The target was an HPt domain-containing protein from Penicillium.

Target sequence: MANEQFESRIKRNFDIVIFSQLLGTDHEENRLNSYLTLYAHISNASQAIDEMKGALCNNDICQLRSLCDDLRHTSKALGMYRISESCEDILIKSTKMDQKNTLRDNEGDAGGLHIDVALAGLEANLASVRATVDTFYAEIWLNSQWDLGD

Starting minibinder sequence: SEKKLSKKLEKAQDEVAKIAKKARKTDPNDAEGWKKLFNELKKLQKKLKKLAKKVKDKMLKNKYKALLRLIGELIWKVAKKLEKAQERARKAQ

Modelled complex:
Amino acid sequence: MANEQFESRIKRNFDIVIFSQLLGTDHEENRLNSYLTLYAHISNASQAIDEMKGALCNNDICQLRSLCDDLRHTSKALGMYRISESCEDILIKSTKMDQKNTLRDNEGDAGGLHIDVALAGLEANLASVRATVDTFYAEIWLNSQWDLGD
Amino acid sequence: SEKKLSKKLEKAQDEVAKIAKKARKTDPNDAEGWKKLFNELKKLQKKLKKLAKKVKDKMLKNKYKALLRLIGELIWKVAKKLEKAQERARKAQ
């Protein structure tokens, strides 16, 4: 019942083959390796998004693109394909702004608004990944392995 | 250097898992057992905090931070169990 709905959420957030391979790196009795890898990446992604917002505010297209491309590659490697796709969308939109010198100089509704919307989409996809990962480890591992009782 | 820090994290993961397993098997009234586990966790926490400062790789550093957060939650839970066991021991006197 809950597993079928949760499996659908995992497939929506992860390439299931890559996710299964990550779980396969764990010891049979604990999920610490996959846990640490996923949460470390979620922290990295959150930090990168904050820096991308700062770069956008400062009209620093080069910094924005550098942060975004790195997040795209590392997220794809972990099977977080919606995050990778969001990053690719930002890269495409920023190419148009870069060609016109700066994000500030070409601040028409289409250019600046599109990158802000794309960043919001990236944040939403990261939040979805975080929620799915939180549920996965609470239901399967942390509630049974680390629950000492109250 | 980073390879050594990654291997030390793996060993710490195994140690945390063993401590958690011991905690689940500990008699709730065994105050000495809870105290031993608390001290083991605090020692591991201190060691990992020092190692985390040496880590230069961003991803590995965040793995250290994630494990330290998990250890902190476990320390809090063990401390609560120790407090209750000590209270029970006093009331049994």
């Amino acid at each position: 019942m809950a597993n079928e709905q949760f499996e659908s959420r995992i497939k929506r957030n992860f390439d299931i083959v890559i996710f299964s391979q990550l779980l396969g790196t764990d010891h049979e009795e604990n999920r610490l390796n996959s846990y640490l890898t996923l949460y470390a990446h979620i922290s990295n992604a959150s930090q990168a998004i904050d820096e991308m917002k700062g770069a956008l505010c400062n009209n620093d297209i080069c910094q924005l693109r550098s942060l975004c491309d790195d997040l795209r590659h590392t997220s794809k490697a972990l099977g977080m394909y919606r995050i990778s796709e969001s990053c690719e969308d930002i890269l495409i939109k920023s190419t148009k702004m870069d060609q016109k010198n700066t994000l500030r100089d070409n601040e028409g509704d289409a250019g600046g608004l599109h990158i802000d919307v794309a960043l919001a989409g990236l944040e939403a996809n990261l939040a979805s990944v975080r929620a799915t990962v939180d549920t996965f480890y609470a239901e399967i591992w942390l509630n049974s392995q680390w629950d000492l009782g109250d | 250097s980073e390879k050594k820090l990654s291997k030390k994290l793996e060993k710490a993961q195994d140690e945390v898992a063993k401590i958690a397993k011991k905690a689940r098997k500990t008699d709730p009234n065994d105050a000495e057992g809870w105290k031993k586990l608390f001290n083991e966790l605090k020692k591991l926490q201190k060691k990992l905090k020092k190692l985390a400062k040496k880590v230069k790789d961003k991803m590995l550093k965040n793995k250290y931070k994630a494990l330290l957060r998990l250890i902190g939650e476990l320390i809090w839970k063990v401390a609560k169990k120790l407090e209750k066991a000590q209270e029970r021991a006093r009331k049994a006197q």

All structures and binding effects described here were computed, and none was measured.

The first mutant had lysine in place of the binder's Leu9 and histidine in place of Lys81, and its predicted affinity fell below that of the starting design, the initial baseline. Position 9, in helix 1, only grazed the target's Leu36 with either side chain. Lys81, in helix 3, had lain against the target's Leu148 and hydrogen-bonded to the backbone of Leu148 and Gly149. Histidine kept none of this, perhaps for lack of reach.

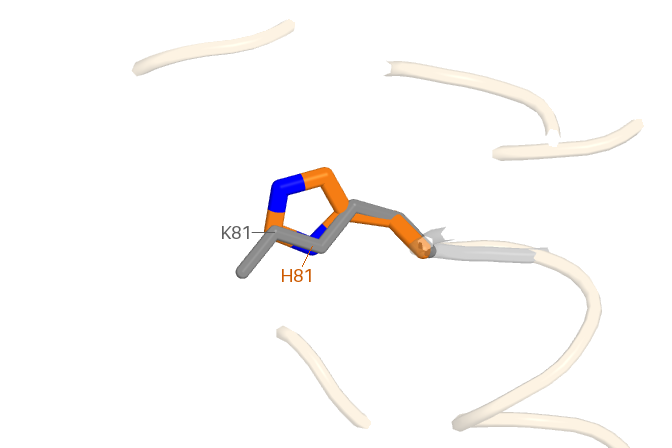
Histidine in place of Lys81, with the old binder overlaid on the new pose, old side chain gray and new orange; target residues, elsewhere blue, are too distant to appear. Each close-up shows one of several predicted models, with close polar atoms joined by dashes; the text counts only contacts that most of the models share.

Glutamate in place of Lys58, valine in place of Ala66 and tryptophan in place of Leu70, all in helix 3, gave a large predicted regression. No reliable binding pose emerged. Lys58 had touched the target's Gln47, and Leu70 its Tyr35 and Trp146. Tryptophan may have been too bulky there, but the edits could not be separated.

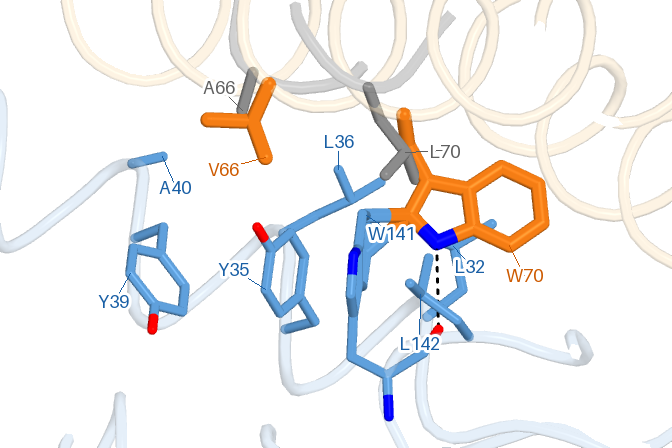
Tryptophan at binder position 70 and valine at 66, with target residues including Tyr35, Leu36 and Tyr39.

With leucine in place of Asn62, valine in place of Ala66 and aspartate in place of Arg69, the mutant was expected to bind more tightly than the baseline. Ala66 had only brushed the target's Leu36 and Tyr39, whereas valine nestled against both and against Tyr35, plausibly filling a hydrophobic gap. Leu62 stayed against the target's Ala40 and Asn44 but gave up the hydrogen bond to Asn44, which the binder's Lys58 now supplied. Position 69 made no lasting contact either way. All three edits were carried forward.

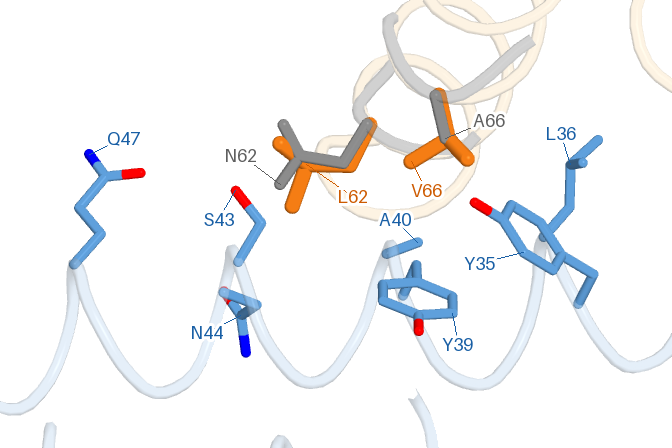
Leucine at binder position 62 and valine at 66, with the target's Tyr35, Leu36, Tyr39, Ala40 and Asn44.

Bearing asparagine in place of Gln13 and isoleucine in place of Lys63, the binder was predicted to bind much less strongly. The shorter Asn13 kept the target's Leu32 but lost Leu36, while Ile63 kept Leu36 but lost Thr37. The binder's Leu9 also left Leu36, so thinner coverage of this hydrophobic patch was a likely cause.

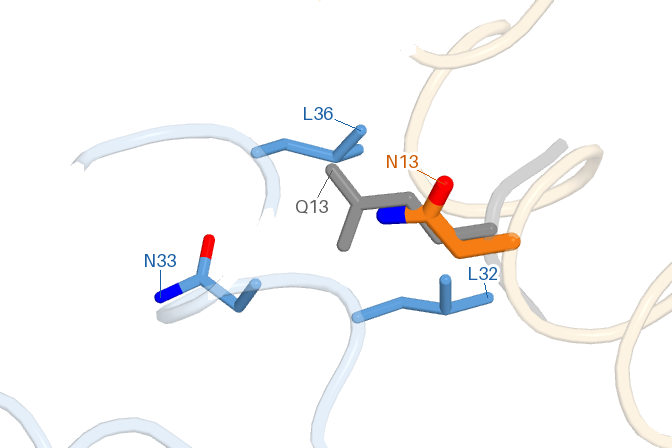
Asparagine at binder position 13, with the target's Leu32, Asn33 and Leu36.

Asparagine in place of Leu67 with proline in place of Leu70 was computed to be strongly unfavorable, leaving no dependable pose. Leu67 had rested on the target's Leu36, and Leu70 on its Tyr35, Trp141 and Trp146. A polar amide suits such surfaces poorly, and proline could have disrupted helix 3.

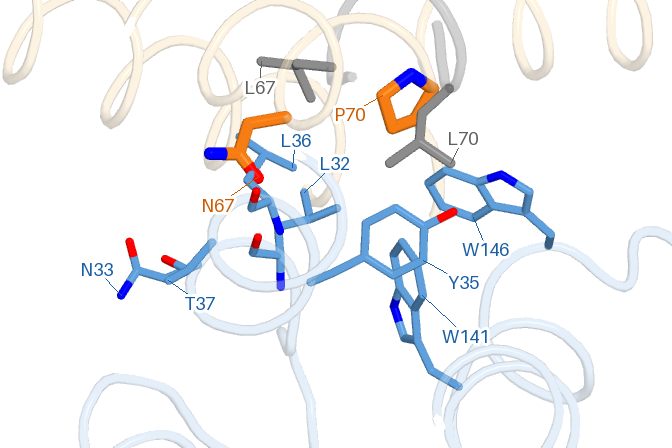
Proline at binder position 70 and asparagine at 67, overlaid on the earlier pose near the target's Tyr35, Leu36, Trp141 and Trp146.

With histidine in place of Lys63 and tyrosine in place of Val66, modelled affinity sank far below the baseline. His63 kept the lysine's partners and added the target's Ala40. Tyr66 retained the target's Tyr39 but traded Tyr35 and Leu36 for Ala40 and Ser43, suggesting that the ring did not fit where valine had. The binder's Leu9 again lost Leu36.

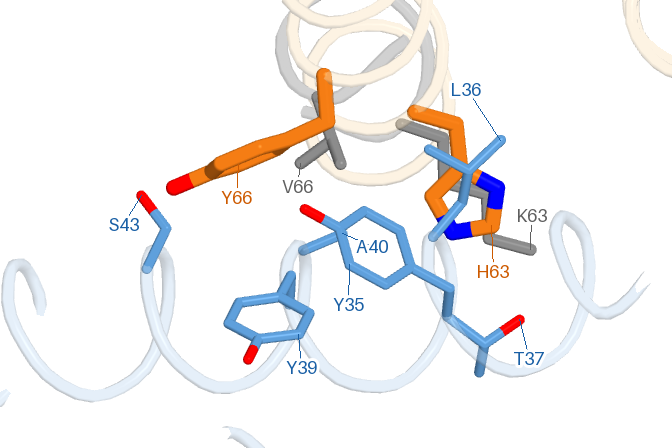
Tyrosine at binder position 66 and histidine at 63, with target residues including Tyr35, Leu36, Tyr39 and Ala40.

Glutamate in place of Lys8 and aspartate in place of Glu73 gave a predicted improvement. Position 8 stayed clear of the target, and the shorter Asp73 merely skimmed the target's Trp146, which glutamate had pressed against. In helix 2, the binder's Trp34 gained contact with the target's Leu148. Drawing a carboxylate back from an aromatic ring may have helped, but the contacts offered no clear explanation. Both edits joined the baseline.

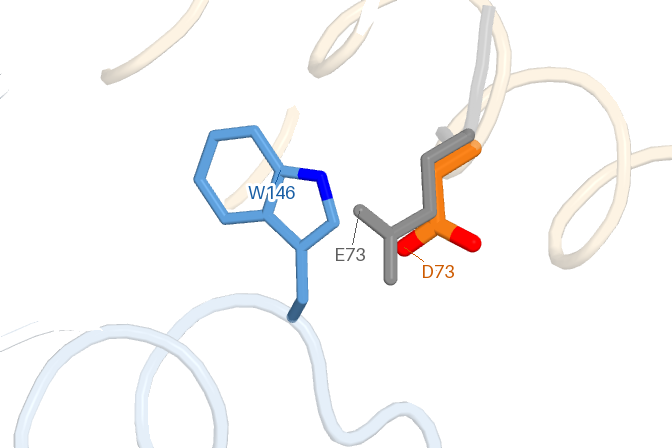
Aspartate at binder position 73, with the target's Trp146.

The mutant with glutamate in place of Lys4, glycine in place of Ala12 and methionine in place of Gln13 was expected to bind less tightly. Positions 4 and 12 lay off the interface. Met13 kept the target's Leu32 and Leu36 and added Asn33, but the binder's Trp34 and Lys77 both lost the target's Leu148. Glycine may have loosened helix 1.

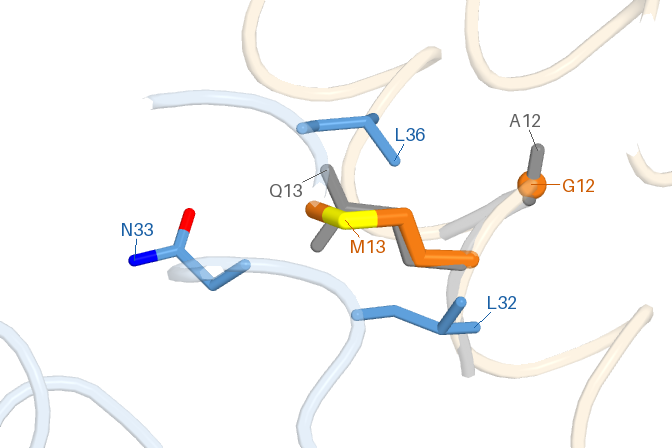
Methionine at binder position 13 and glycine at 12, with the target's Leu32, Asn33 and Leu36.

Carrying glutamine in place of Val16 and arginine in place of Leu67, the binder was predicted to bind far more weakly and had no credible pose. Val16 had bridged the target's Leu32 and Trp146, and Leu67 had covered its Leu36. Polar or charged groups would probably be costly to bury there.

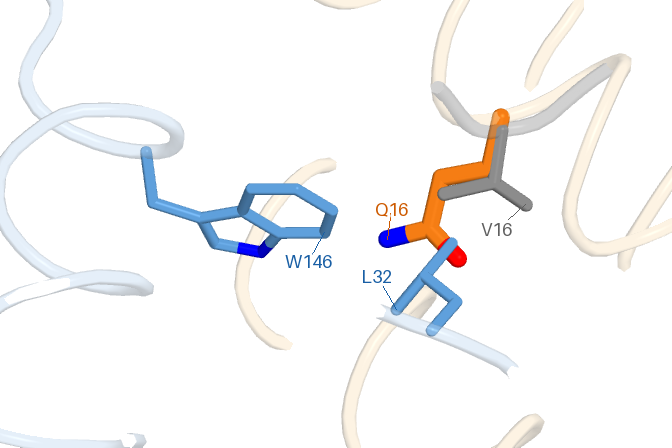
Glutamine at binder position 16, overlaid on the earlier pose near the target's Leu32 and Trp146.

Isoleucine in place of Ala20 with glutamate in place of Lys84 was strongly unfavorable in the prediction. Ala20 had sat against the target's Trp146; isoleucine met Gln145 instead. The binder's Val16 also lost Trp146, and its Arg24 lost a hydrogen bond to Gln145 while gaining one to the target's Ser144 backbone. Added bulk may have pushed helix 1 off the tryptophan. Position 84 lost only a faint contact with the target's Asp150.

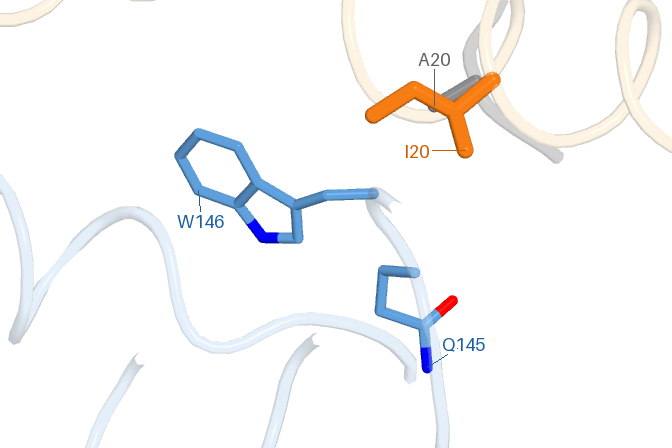
Isoleucine at binder position 20, with the target's Gln145 and Trp146.

With glutamate in place of Lys58, alanine in place of Leu70 and glutamine in place of Leu74, predicted affinity dropped far below the baseline. No trustworthy pose remained. Lys58 had hydrogen-bonded to the target's Asn44, Leu70 had met its Tyr35 and Leu142 and made a backbone hydrogen bond to Trp146, and Leu74 had lain against that tryptophan. Lost hydrophobic surface was a plausible cause, although both mutants containing Glu58 lacked a pose.

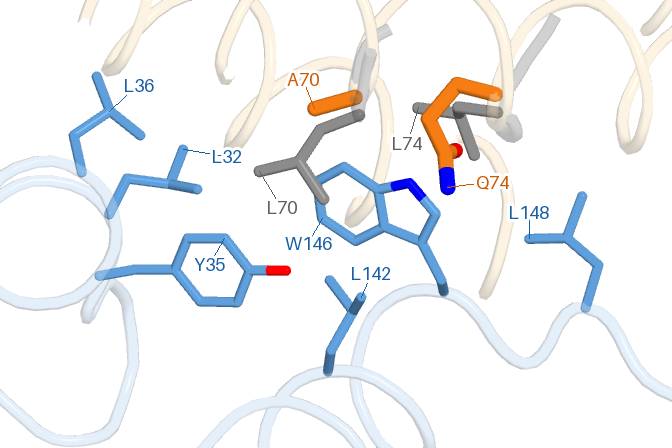
Alanine at binder position 70 and glutamine at 74, overlaid on the earlier pose near the target's Tyr35, Leu142 and Trp146.

Leucine in place of both Gln13 and Lys81 produced a large computed regression. Leu13 kept the target's Leu32 and Leu36. Leu81, whose side chain cannot donate hydrogen bonds, lost the target's Leu148 and Gly149, as histidine had. The binder's Arg24 also lost its bond to the target's Gln145 backbone, suggesting a weaker hold on the whole tail despite new contacts with the target's tryptophans.

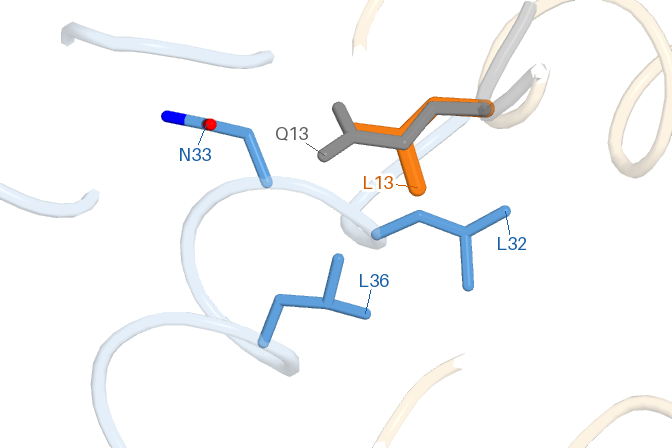
Leucine at binder position 13, with the target's Leu32, Asn33 and Leu36.

The mutant with leucine in place of Ala23 and glycine in place of Asp73 was predicted to bind less tightly. Leu23 still touched the target's Leu148, but the binder's Trp34 no longer did, and Gly73 lost the slight contact with the target's Trp146. Either crowding at Leu148 or a more flexible helix 3 could have been responsible.

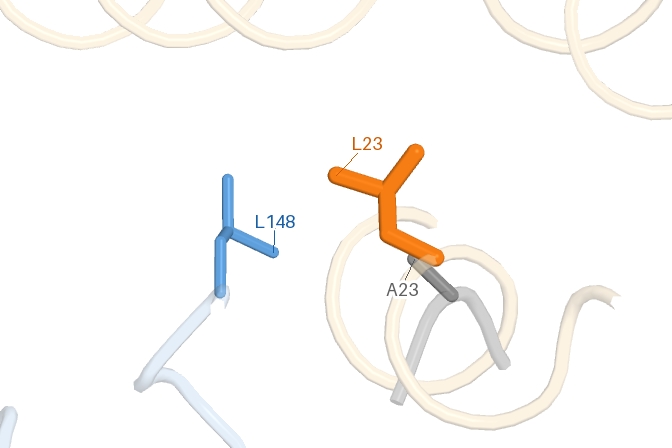
Leucine at binder position 23, with the target's Leu148.

Bearing tyrosine in place of Met59 and serine in place of Lys77, the binder was modelled as binding less strongly. Tyr59 kept the target's Ala40, His41 and Asn44 and added hydrogen bonds to the last two. The short Ser77 kept the target's Leu148 but lost Trp146, which may have outweighed those bonds.

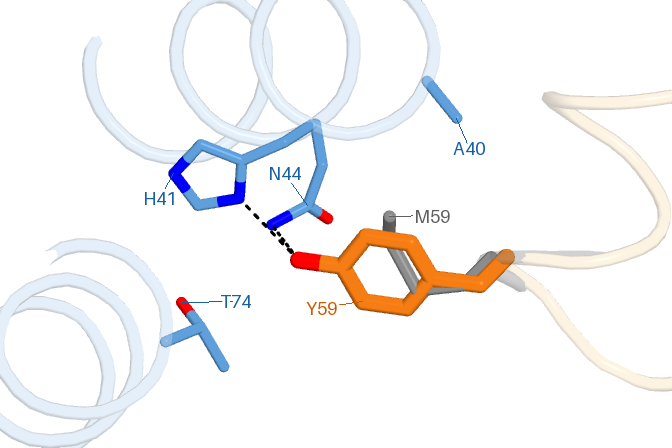
Tyrosine at binder position 59, with the target's Ala40, His41, Asn44 and Thr74.

Arginine in place of both Ala20 and Leu70, with histidine in place of Leu74, was predicted to be highly unfavorable. Arg20 and His74 still met the target's Trp146, but Arg70 exchanged Tyr35, Leu142 and Trp146 for Trp141. The binder's Val16 also lost Trp146. A new salt bridge from its Lys77 to the target's Asp147 apparently could not offset large polar groups in the hydrophobic center.

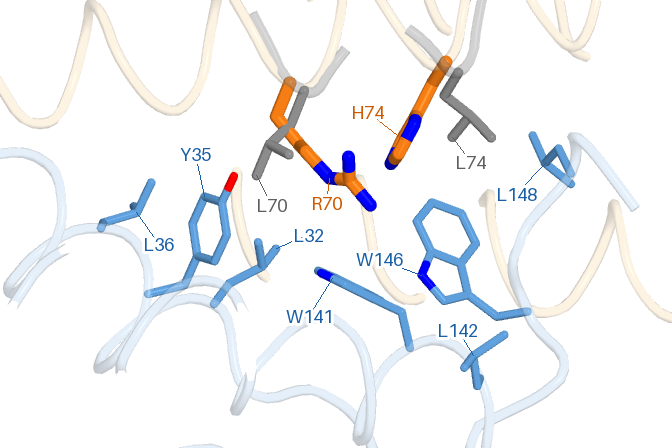
Arginine at binder position 70 and histidine at 74, with target residues including Tyr35, Trp141, Leu142 and Trp146.

With methionine in place of Leu67 and isoleucine in place of Leu74, expected affinity fell below the baseline. Both kept their target partners, Leu36 and Trp146 respectively. The binder's Lys21 regained a salt bridge to the target's Glu29, but its Trp34 and Lys77 lost the target's Leu148, and its Arg24 lost a bond to Gln145. Shape seemed to matter even when hydrophobicity was preserved.

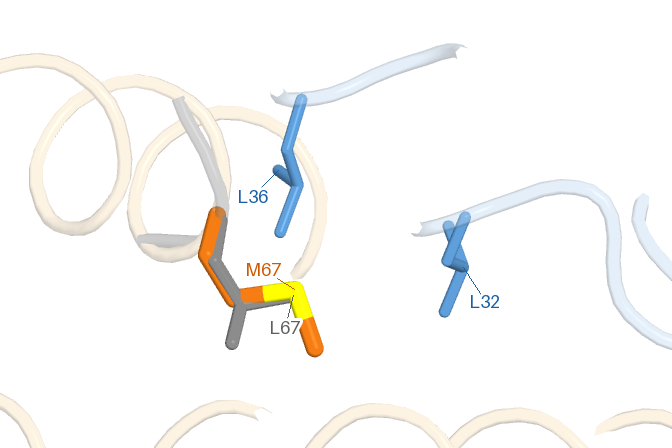
Methionine at binder position 67, with the target's Leu32 and Leu36.

Methionine in place of Leu9, phenylalanine in place of Val16 and tyrosine in place of Leu67 gave a large predicted regression. Phe16 kept the target's Leu32 but left Trp146 for Asn30 and Trp141, and Tyr67 spread from Leu36 onto Leu32. Met9 only grazed the target's Leu36, and the binder's Gln13 lost it. The two rings probably overfilled the site.

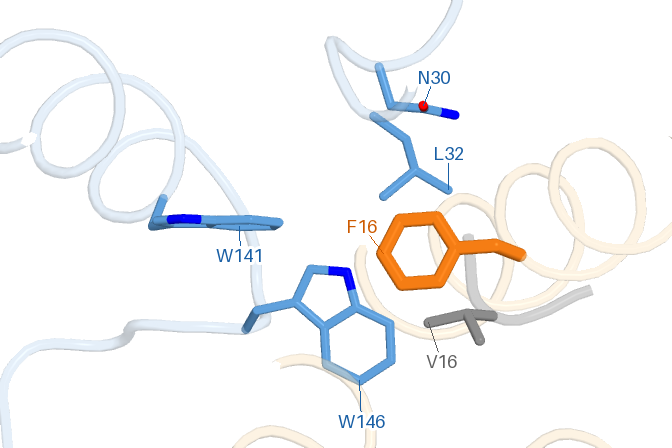
Phenylalanine at binder position 16, with the target's Asn30, Leu32, Trp141 and Trp146.

The best design carried Glu8, Leu62, Val66, Asp69 and Asp73. It was predicted to bind far better than the start, with a confidently modelled interface.

Final sequence: SEKKLSKELEKAQDEVAKIAKKARKTDPNDAEGWKKLFNELKKLQKKLKKLAKKVKDKMLKLKYKVLLDLIGDLIWKVAKKLEKAQERARKAQ

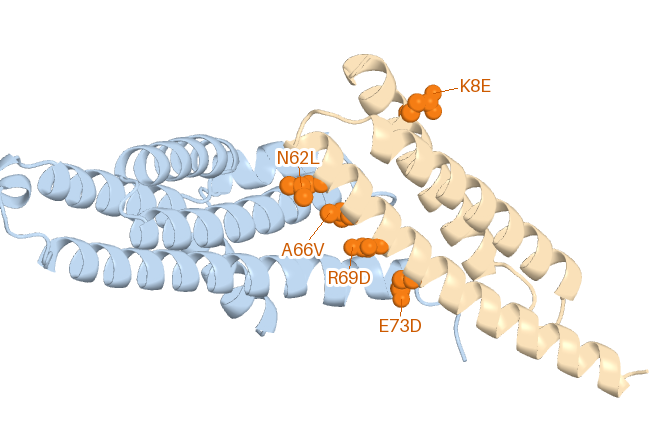
The final complex, target pale blue and binder pale orange, with side chains that differ from the start as orange spheres.

Because edits always came in groups, preferences at single positions remained inferences. The predictions favored medium-sized aliphatic side chains at binder positions 16, 66, 67, 70 and 74, covering the target's Leu32, Tyr35, Leu36, Tyr39 and Trp146, with Leu9, Gln13 and Lys63 also around Leu36. Along the target's tail, they favored small alanines at binder positions 20 and 23, Lys77 against Trp146 and Leu148, and the long donors Arg24 and Lys81 reaching Gln145 and the Leu148–Gly149 backbone. Near the target's Ala40 and Asn44, the favored binder combination was Lys58, Met59 and Leu62. They argued against aromatic rings or polar groups at the central aliphatic positions, glycine or proline within the helices, and extra polar contacts gained at the expense of the hold on the target's Trp146 and Leu148.